# An antibody Fv against an archaeal RNA polymerase

The target is DNA-directed RNA polymerase from Candidatus Aenigmatarchaeota archaeon, possibly just one domain of it.

Target sequence: MGAFRYVTNRTLADKEGNADAGRIKAFVKNGSDMLEGEYKCPGCGNEGMINQFFKRPISVKCENCGFLMKLPKLKGKK

Starting Fv, numbered sequentially along each chain: VH: QVQLVQSGAEVKKPGSSVKVSCKASGGNFNLLIISWVRQAPGQGLEWMGGIDPFSGTANYAQKFQGRVTITADESTSTAYMELSSLRSEDTAVYYCARNKAFSFDPYIAYWGRGTLVTVSS VL: DIQMTQSPSTLSASVGDRVTITCRASEGISSYLAWYQQKPGKAPKLLIYKASSLASGVPSRFSGSRSGTEFTLTISSLQPDDFATYYCQQYYSSIWTFGGGTKVEIK

Structure prediction before any mutation:
Amino acid sequence: MGAFRYVTNRTLADKEGNADAGRIKAFVKNGSDMLEGEYKCPGCGNEGMINQFFKRPISVKCENCGFLMKLPKLKGKK
Amino acid sequence: QVQLVQSGAEVKKPGSSVKVSCKASGGNFNLLIISWVRQAPGQGLEWMGGIDPFSGTANYAQKFQGRVTITADESTSTAYMELSSLRSEDTAVYYCARNKAFSFDPYIAYWGRGTLVTVSS
Amino acid sequence: DIQMTQSPSTLSASVGDRVTITCRASEGISSYLAWYQQKPGKAPKLLIYKASSLASGVPSRFSGSRSGTEFTLTISSLQPDDFATYYCQQYYSSIWTFGGGTKVEIK
């Protein structure tokens, strides 16, 4: 689908640096300011939905344990 | 509430094509992974293919490569399976099926009721 | 495509019996295997995912296990409601495959 102005699908590290501890899959539709998606928390394993205002750098808070999933801005590549 | 609503039964002639629809309610359509599975009378389950609307990627079982096309329309939350060059052995019930709300472990959790396609002269 | 060899194809058992159904994958699939139950005239129903995790609402007499590329569905004490056909399915690769099915007949 070419319907998105932003996409991300990546793994998330926990506090100990384990690279595959969590996951995020999210998008912003063309014409929308809302980040929609899902995550698996690298801190507690909780799976949750994302529906929040799109602002970079992206920051999603786990609703179960409060772990802050921060995505840095990527340079040069998507 | 998860719902998978499939189009109605069809009777087709050999050599024609059929396109079955599956409207998926519940959850975010772009986060579903939707499979098509068929079952001929008295036979087992046969995975035909699936689609991930997020990536737009469809994958097909080797047996159906070249005859099946699976598509998705986000605006109507509907997936489609089209099978071409129909033969009598394509007579089967065709199911759509999907993962639960999170696609990180994409096992099939929910099934449609099935669509009977009969291929006969 | 990964082949899933399921055995037996048909099994007759009495209420209370321990029933074991086996699937073998033609190559490594990790634990990405699910088990489904299907009753006549109905769509399949999920029993087990990730080889051994019990789906919500499924009775605890059902269990799944893995040893290498061999996977087992066990019904510890067969009940009348368990008359059905059972299928394994790998979801490891981008192309998924079902086993041939096991019809469990209640004596």

Every structure and outcome here is a computer prediction, and none is a laboratory measurement.

## CDR-H3 and the light chain

The first design, heavy-chain Phe102Asn + Phe104Leu, is predicted to bind much more weakly than the starting sequence. Originally, Phe102 rests against the target's Glu38, Glu47, Gly48 and Met49, while Phe104 spans target residues Arg23 to Lys25 and Glu38 to Lys40. With both rings gone, the antibody cannot be placed reliably. Lysine, arginine and glutamate have nonpolar stems that a flat ring can cover, so lost packing is a plausible cause, though the two mutations cannot be judged separately.

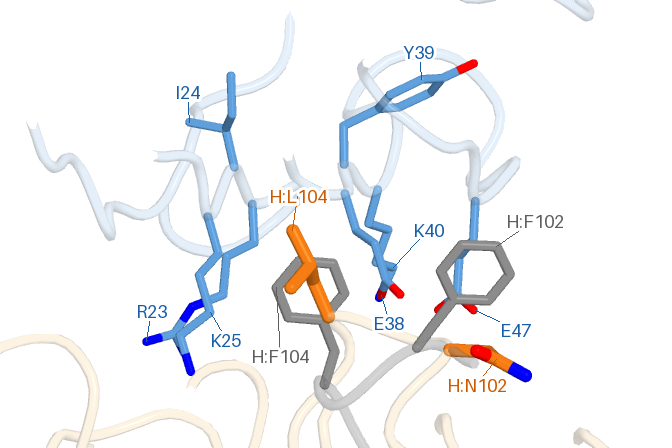
Heavy-chain Phe102Asn + Phe104Leu, with old side chains in gray, new ones in orange, and target residues including Arg23, Lys25, Glu38 and Glu47 in blue. Each close-up shows one of several predicted models, with close polar atoms joined by dashes; the description keeps to bonds found in a majority of the models.

Light-chain Ser53Asn leaves predicted binding about the same. Neither small polar side chain makes lasting contact with the target from this CDR-L2 position. The starting sequence remains the parent sequence, against which the next design is compared.

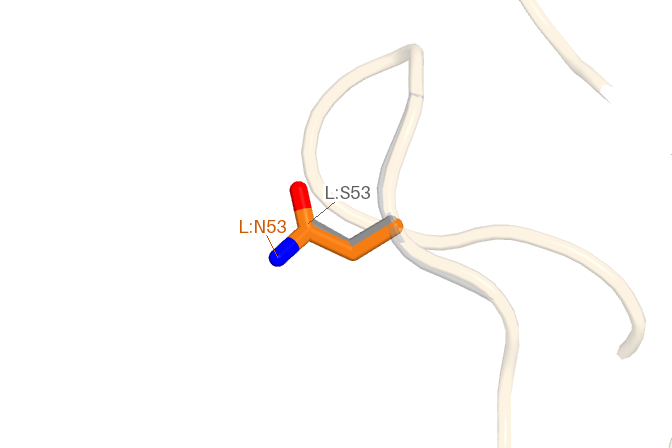
Light-chain Ser53Asn, with the old binder laid onto the new pose and no target residue near enough to draw.

Heavy-chain Phe102Pro + light-chain Tyr32Asp is computed to be favorable, and becomes the parent sequence. Pro102 keeps the target's Glu47, Gly48 and Met49 but lets go of Glu38. The heavy-chain Phe104 backbone gains a hydrogen bond to target Glu47, and heavy-chain Leu31 now reaches target Met49, although heavy-chain Asn28 stops leaning on target Phe27. Proline restricts the backbone and may hold CDR-H3 in a useful shape. Light-chain position 32 has no persistent contact before or after, but a contribution from it cannot be excluded.

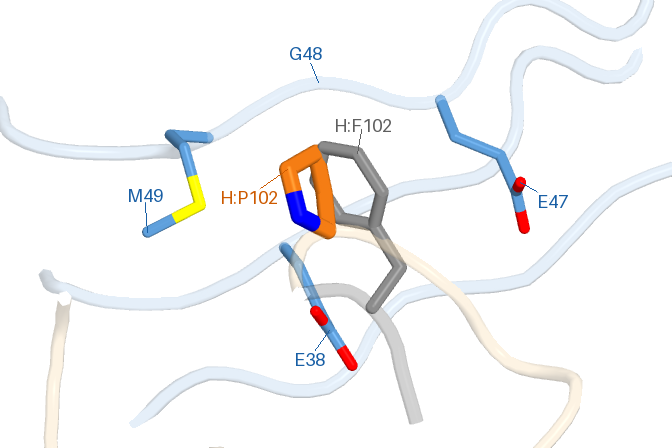
Heavy-chain Phe102Pro beside the target's Glu38, Glu47, Gly48 and Met49.

## The heavy-chain loops around target Phe27 and Glu38

With heavy-chain Phe54Tyr + Ser103Arg, predicted binding is far weaker. In the parent sequence, Phe54 lies against the target's Lys25 and Phe27, and the Ser103 backbone hydrogen-bonds to target Glu38. The mutant has no dependable bound arrangement. The added hydroxyl may be hard to accommodate, or the long arginine may disturb CDR-H3. Neither mutation is kept.

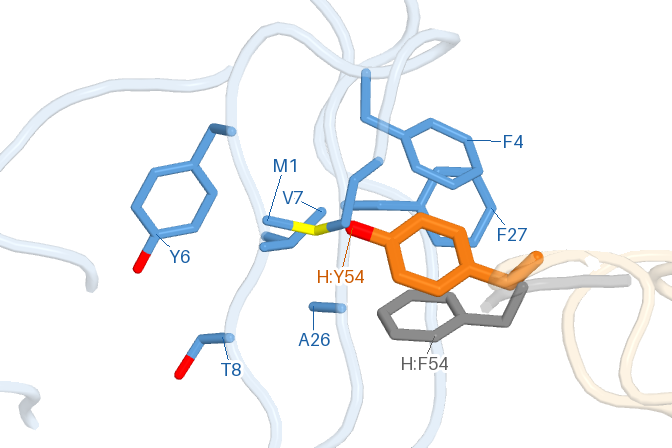
Heavy-chain Phe54Tyr, laid onto the earlier pose, near the target's Phe4, Val7 and Phe27.

Heavy-chain Asn30Val + Ser103Asn is computed to be unfavorable. Val30 touches the target's Phe4 and Phe27 just as Asn30 does, but Asn103 only grazes target Glu38 and Glu47, without serine's backbone hydrogen bond. Heavy-chain Leu31 also loses target Met49, and the salt bridge from heavy-chain framework residue Glu74 to target Lys29 disappears. Losses this scattered suggest a general loosening of the fit, which either mutation could cause.

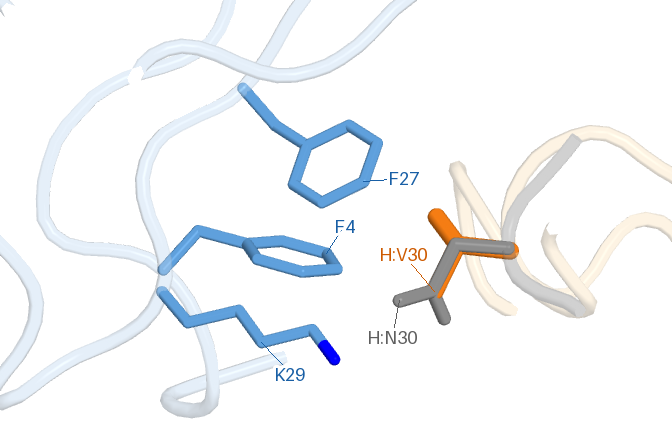
Heavy-chain Asn30Val with the target's Phe4, Phe27 and Lys29.

The design with heavy-chain Phe54His + Phe104Ile is predicted to bind much more weakly. It replaces both the ring on the target's Lys25 and Phe27 and the ring stretching from target Arg23 to Lys40, and its position on the target becomes uncertain. Histidine is smaller and more polar than phenylalanine, while isoleucine is branched rather than flat, so each could cover its patch less well.

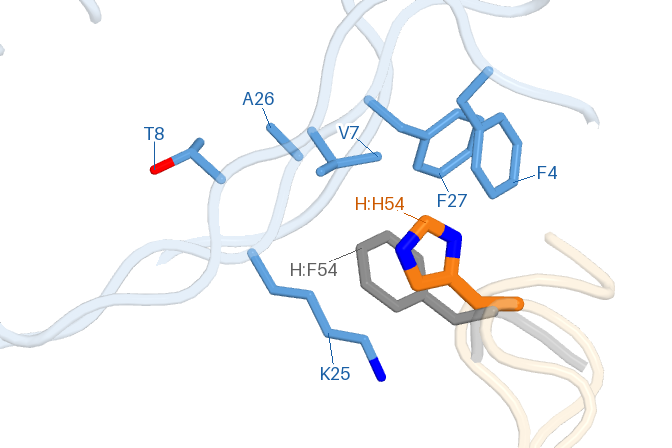
Heavy-chain Phe54His, laid onto the earlier pose, beside the target's Val7, Lys25 and Phe27.

Weaker binding is predicted for heavy-chain Phe54Leu + Pro102Gly. Leu54 keeps the target's Lys25 and Phe27 and adds Phe4 and Val7, and heavy-chain Asn28 returns to target Phe27. Gly102 hydrogen-bonds to target Glu38 through its backbone but gives up proline's contacts with target Glu47, Gly48 and Met49. The backbone hydrogen bonds of heavy-chain Ser103 and Phe104 vanish, as does the contact between heavy-chain Leu31 and target Met49. A more flexible CDR-H3 would explain this, although leucine may share the cost.

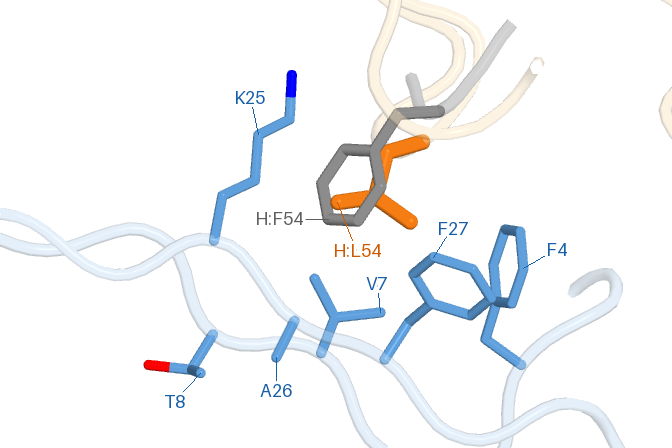
Heavy-chain Phe54Leu among the target's Phe4, Val7, Lys25 and Phe27.

## Position 31 in CDR-H1

On its own, heavy-chain Leu31Trp is computed to be strongly unfavorable. Leu31 nestles among the target's Lys25, Phe27, Gly37, Glu38 and Met49, whereas the tryptophan design finds no well-defined placement. Both side chains are hydrophobic, so size and shape are the likely problem: the double ring may not fit where leucine does.

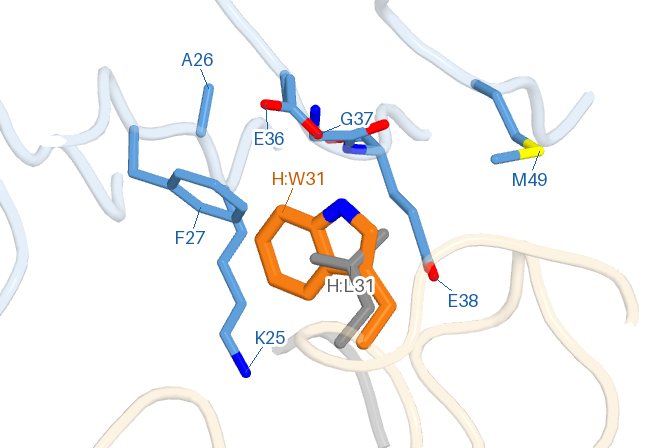
Heavy-chain Leu31Trp with the target's Lys25, Phe27, Gly37, Glu38 and Met49.

Heavy-chain Leu31Asp + Phe54Leu is also predicted to bind far more weakly. Both original residues touch the target's Lys25 and Phe27, and the new complex is too uncertain to assign contacts. Leu54 allowed a defined complex earlier, so suspicion falls on Asp31, which would put a negative charge in a partly nonpolar site beside target Glu38.

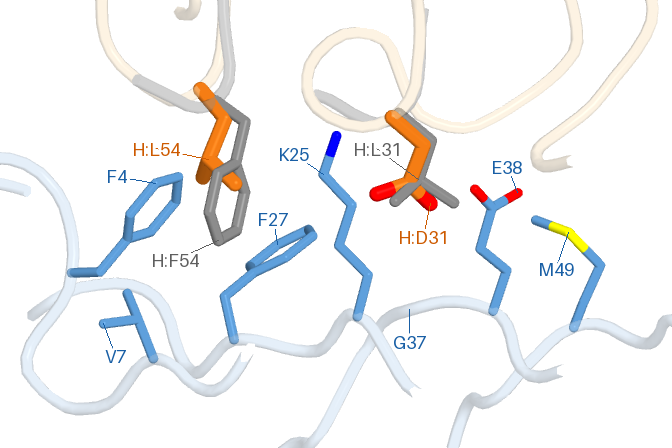
Heavy-chain Leu31Asp + Phe54Leu, laid onto the earlier pose, near the target's Lys25, Phe27, Glu38 and Met49.

## CDR-H2 and the neighboring loops

Heavy-chain Pro53Leu is predicted to bind more tightly, and joins Phe102Pro and light-chain Tyr32Asp in the parent sequence. Neither proline nor leucine stays in touch with the target, so direct contacts do not explain the gain. Removing proline's backbone constraint might let the adjacent heavy-chain Phe54 settle better, but that is conjecture.

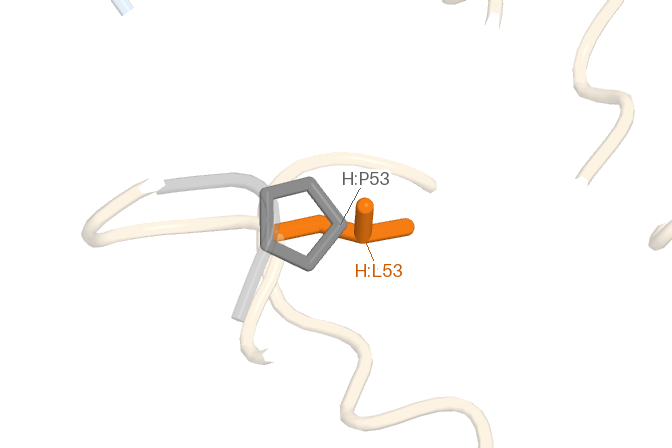
Heavy-chain Pro53Leu, with no target residue close enough to draw.

Against this new parent sequence, heavy-chain Asn30Phe + Pro102Leu is computed to be unfavorable. Phe30 adds target Lys29 to its existing partners, Phe4 and Phe27. Leu102 leaves target Gly48 and Met49 for Glu38, Tyr39 and Lys40, keeps Glu47, and makes a backbone hydrogen bond to target Arg23.

The antibody shifts on the target. Heavy-chain Asn28, Leu31 and Ser103 form new backbone hydrogen bonds to target Glu38, Lys25 and Arg23, respectively. Meanwhile, Asn28 loses its bond to target Glu36, Ser103 loses its bond to target Glu38, and heavy-chain Phe104 slips off target Ile24. The larger side chains seem to force a different fit, whose new contacts do not repay the losses.

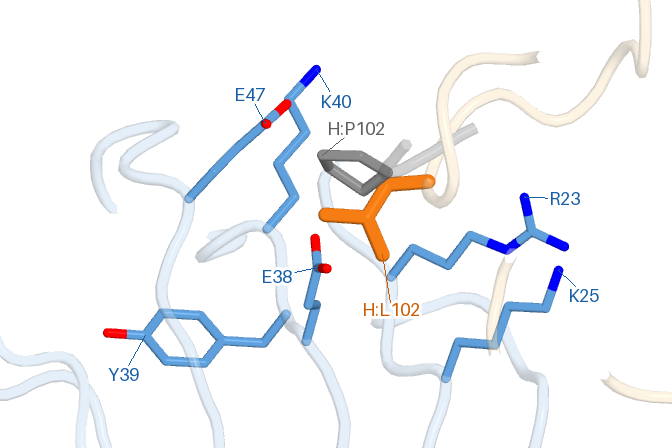
Heavy-chain Pro102Leu, with the old binder laid onto the new pose, near the target's Arg23, Glu38, Tyr39, Lys40 and Glu47.

The single mutation heavy-chain Phe54Val is predicted to weaken binding greatly. In the current parent sequence, Phe54 touches the target's Val7, Asn9, Lys25 and Phe27. Valine reaches only the last two, and is probably too short to bridge both target strands.

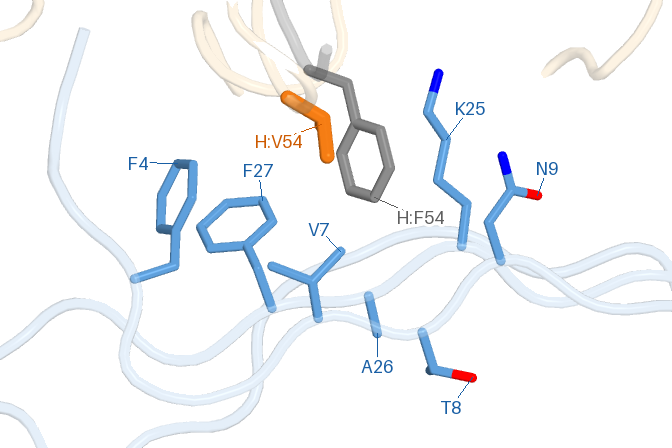
Heavy-chain Phe54Val facing the target's Val7, Asn9, Lys25 and Phe27.

For heavy-chain Asn30Asp + Phe104Asp, the computed effect is strongly unfavorable. Asn30's contacts with the target's Phe4 and Phe27 and Phe104's broad footprint give way to an unresolved complex. Aspartate might seem suited to target Arg23, Lys25 and Lys40, but it cannot cover their stems as a ring does, and target Glu38 and Glu47 could repel it. A charge against the aromatic rings at heavy-chain position 30 may also be costly.

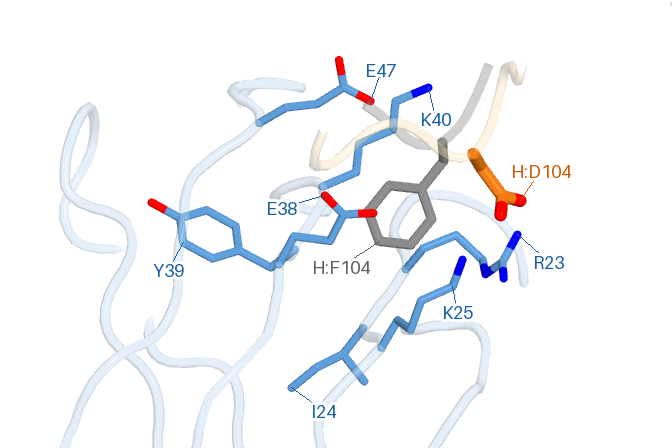
Heavy-chain Phe104Asp, laid onto the earlier pose, among the target's Arg23, Lys25, Glu38, Lys40 and Glu47.

## The heavy-chain residues around target Lys25

Heavy-chain Leu31Tyr + Gly56Asp is predicted to bind much more weakly. Leu31 fills the site between the target's Lys25, Phe27 and Met49, while Gly56 has no regular target partner, and after the mutations no binding mode stands out. Tyrosine may crowd the site, as proposed for tryptophan, though losing glycine could also strain CDR-H2.

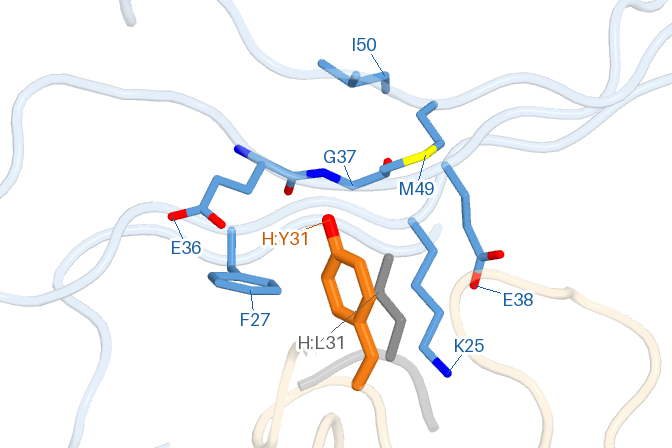
Heavy-chain Leu31Tyr beside the target's Lys25, Phe27, Glu38 and Met49.

A large drop in predicted binding follows heavy-chain Phe54Ile. Isoleucine retains the target's Val7, Lys25 and Phe27 and loses only Asn9, a small difference for so large an effect. Taken with valine, this suggests that hydrophobicity alone is insufficient, and that a side chain branching near the backbone cannot reproduce the ring's flat fit.

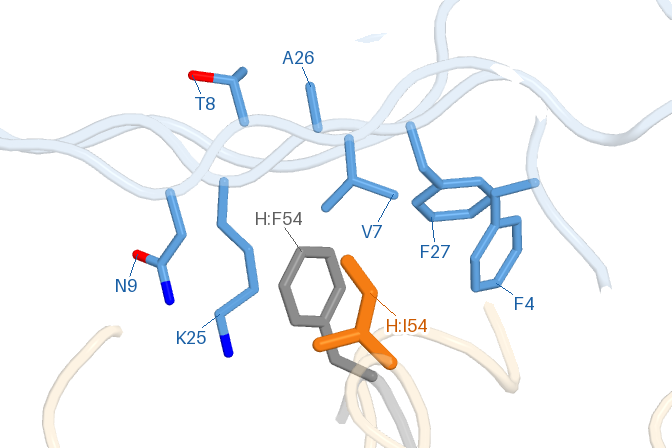
Heavy-chain Phe54Ile with the target's Val7, Asn9, Lys25 and Phe27.

Heavy-chain Leu31Asn + Ser103Asn is computed to be highly unfavorable. Neither Leu31's packing nor the Ser103 backbone bond to target Glu38 has a clear counterpart, because the complex is poorly defined. Asn103 was compatible with a defined complex before, which points toward Asn31. Its amide is close to leucine in size but probably too polar for target Phe27 and Met49.

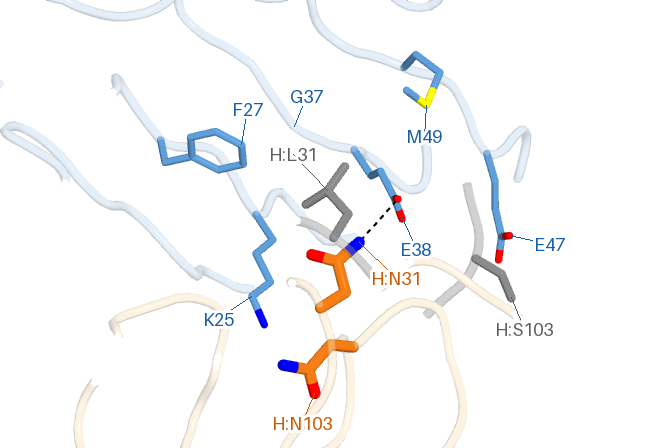
Heavy-chain Leu31Asn + Ser103Asn near the target's Lys25, Phe27, Glu38, Glu47 and Met49.

The design carrying heavy-chain Leu31Tyr + Phe104Tyr is predicted to bind far more weakly. Both original residues touch the target's Lys25 and Glu38, and the mutant cannot be positioned with any certainty. Tyr31 has already appeared in a design with the same outcome, so this says little about whether position 104 tolerates a hydroxyl. The parent sequence stands.

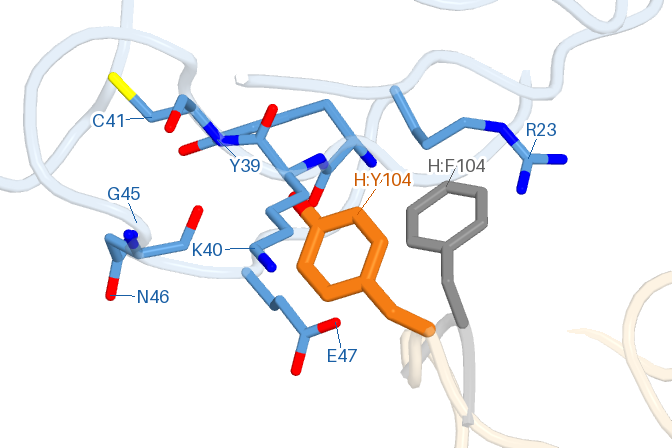
Heavy-chain Phe104Tyr, laid onto the earlier pose, near the target's Arg23, Tyr39, Lys40 and Glu47.

## The interface as a whole

The best design carries heavy-chain Pro53Leu + Phe102Pro + light-chain Tyr32Asp. It is predicted to bind much more tightly than the starting Fv, with a confidently modelled interface.

Final sequence: VH: QVQLVQSGAEVKKPGSSVKVSCKASGGNFNLLIISWVRQAPGQGLEWMGGIDLFSGTANYAQKFQGRVTITADESTSTAYMELSSLRSEDTAVYYCARNKAPSFDPYIAYWGRGTLVTVSS VL: DIQMTQSPSTLSASVGDRVTITCRASEGISSDLAWYQQKPGKAPKLLIYKASSLASGVPSRFSGSRSGTEFTLTISSLQPDDFATYYCQQYYSSIWTFGGGTKVEIK

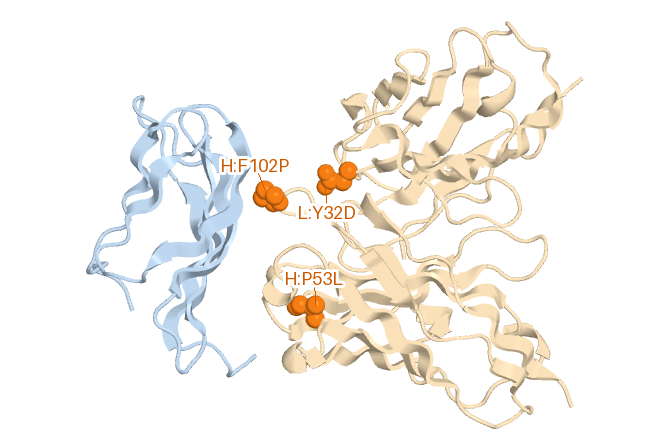
The final complex, with the target in pale blue, the binder in pale orange, and side chains that differ from the start as orange spheres.

The predictions favor a heavy chain that lays closely fitting nonpolar side chains across the target's strands. Heavy-chain position 31 suits a medium-sized hydrophobic residue, leucine, among target Lys25, Phe27, Gly37, Glu38 and Met49. Position 54 favors a phenylalanine ring over target Val7, Asn9, Lys25 and Phe27, with leucine preferred to proline just before it. Phenylalanine is also the best-supported choice at heavy-chain 104, covering target Arg23 to Lys25 and Glu38 to Lys40, although it is never mutated alone.

The favored CDR-H3 has a compact Pro102 against target Glu47, Gly48 and Met49, with backbone hydrogen bonds from Ser103 to target Glu38 and from Phe104 to target Glu47. At the edge, heavy-chain Asn28 hydrogen-bonds to target Glu36, Asn30 rests on target Phe4 and Phe27, and Glu74 pairs with target Lys29.

The predictions argue against bulky or polar residues at heavy-chain 31 and against valine or isoleucine at 54. Less directly, they discourage replacing Pro102, Ser103 or Phe104, or trading nonpolar packing for charge simply because the target surface is charged.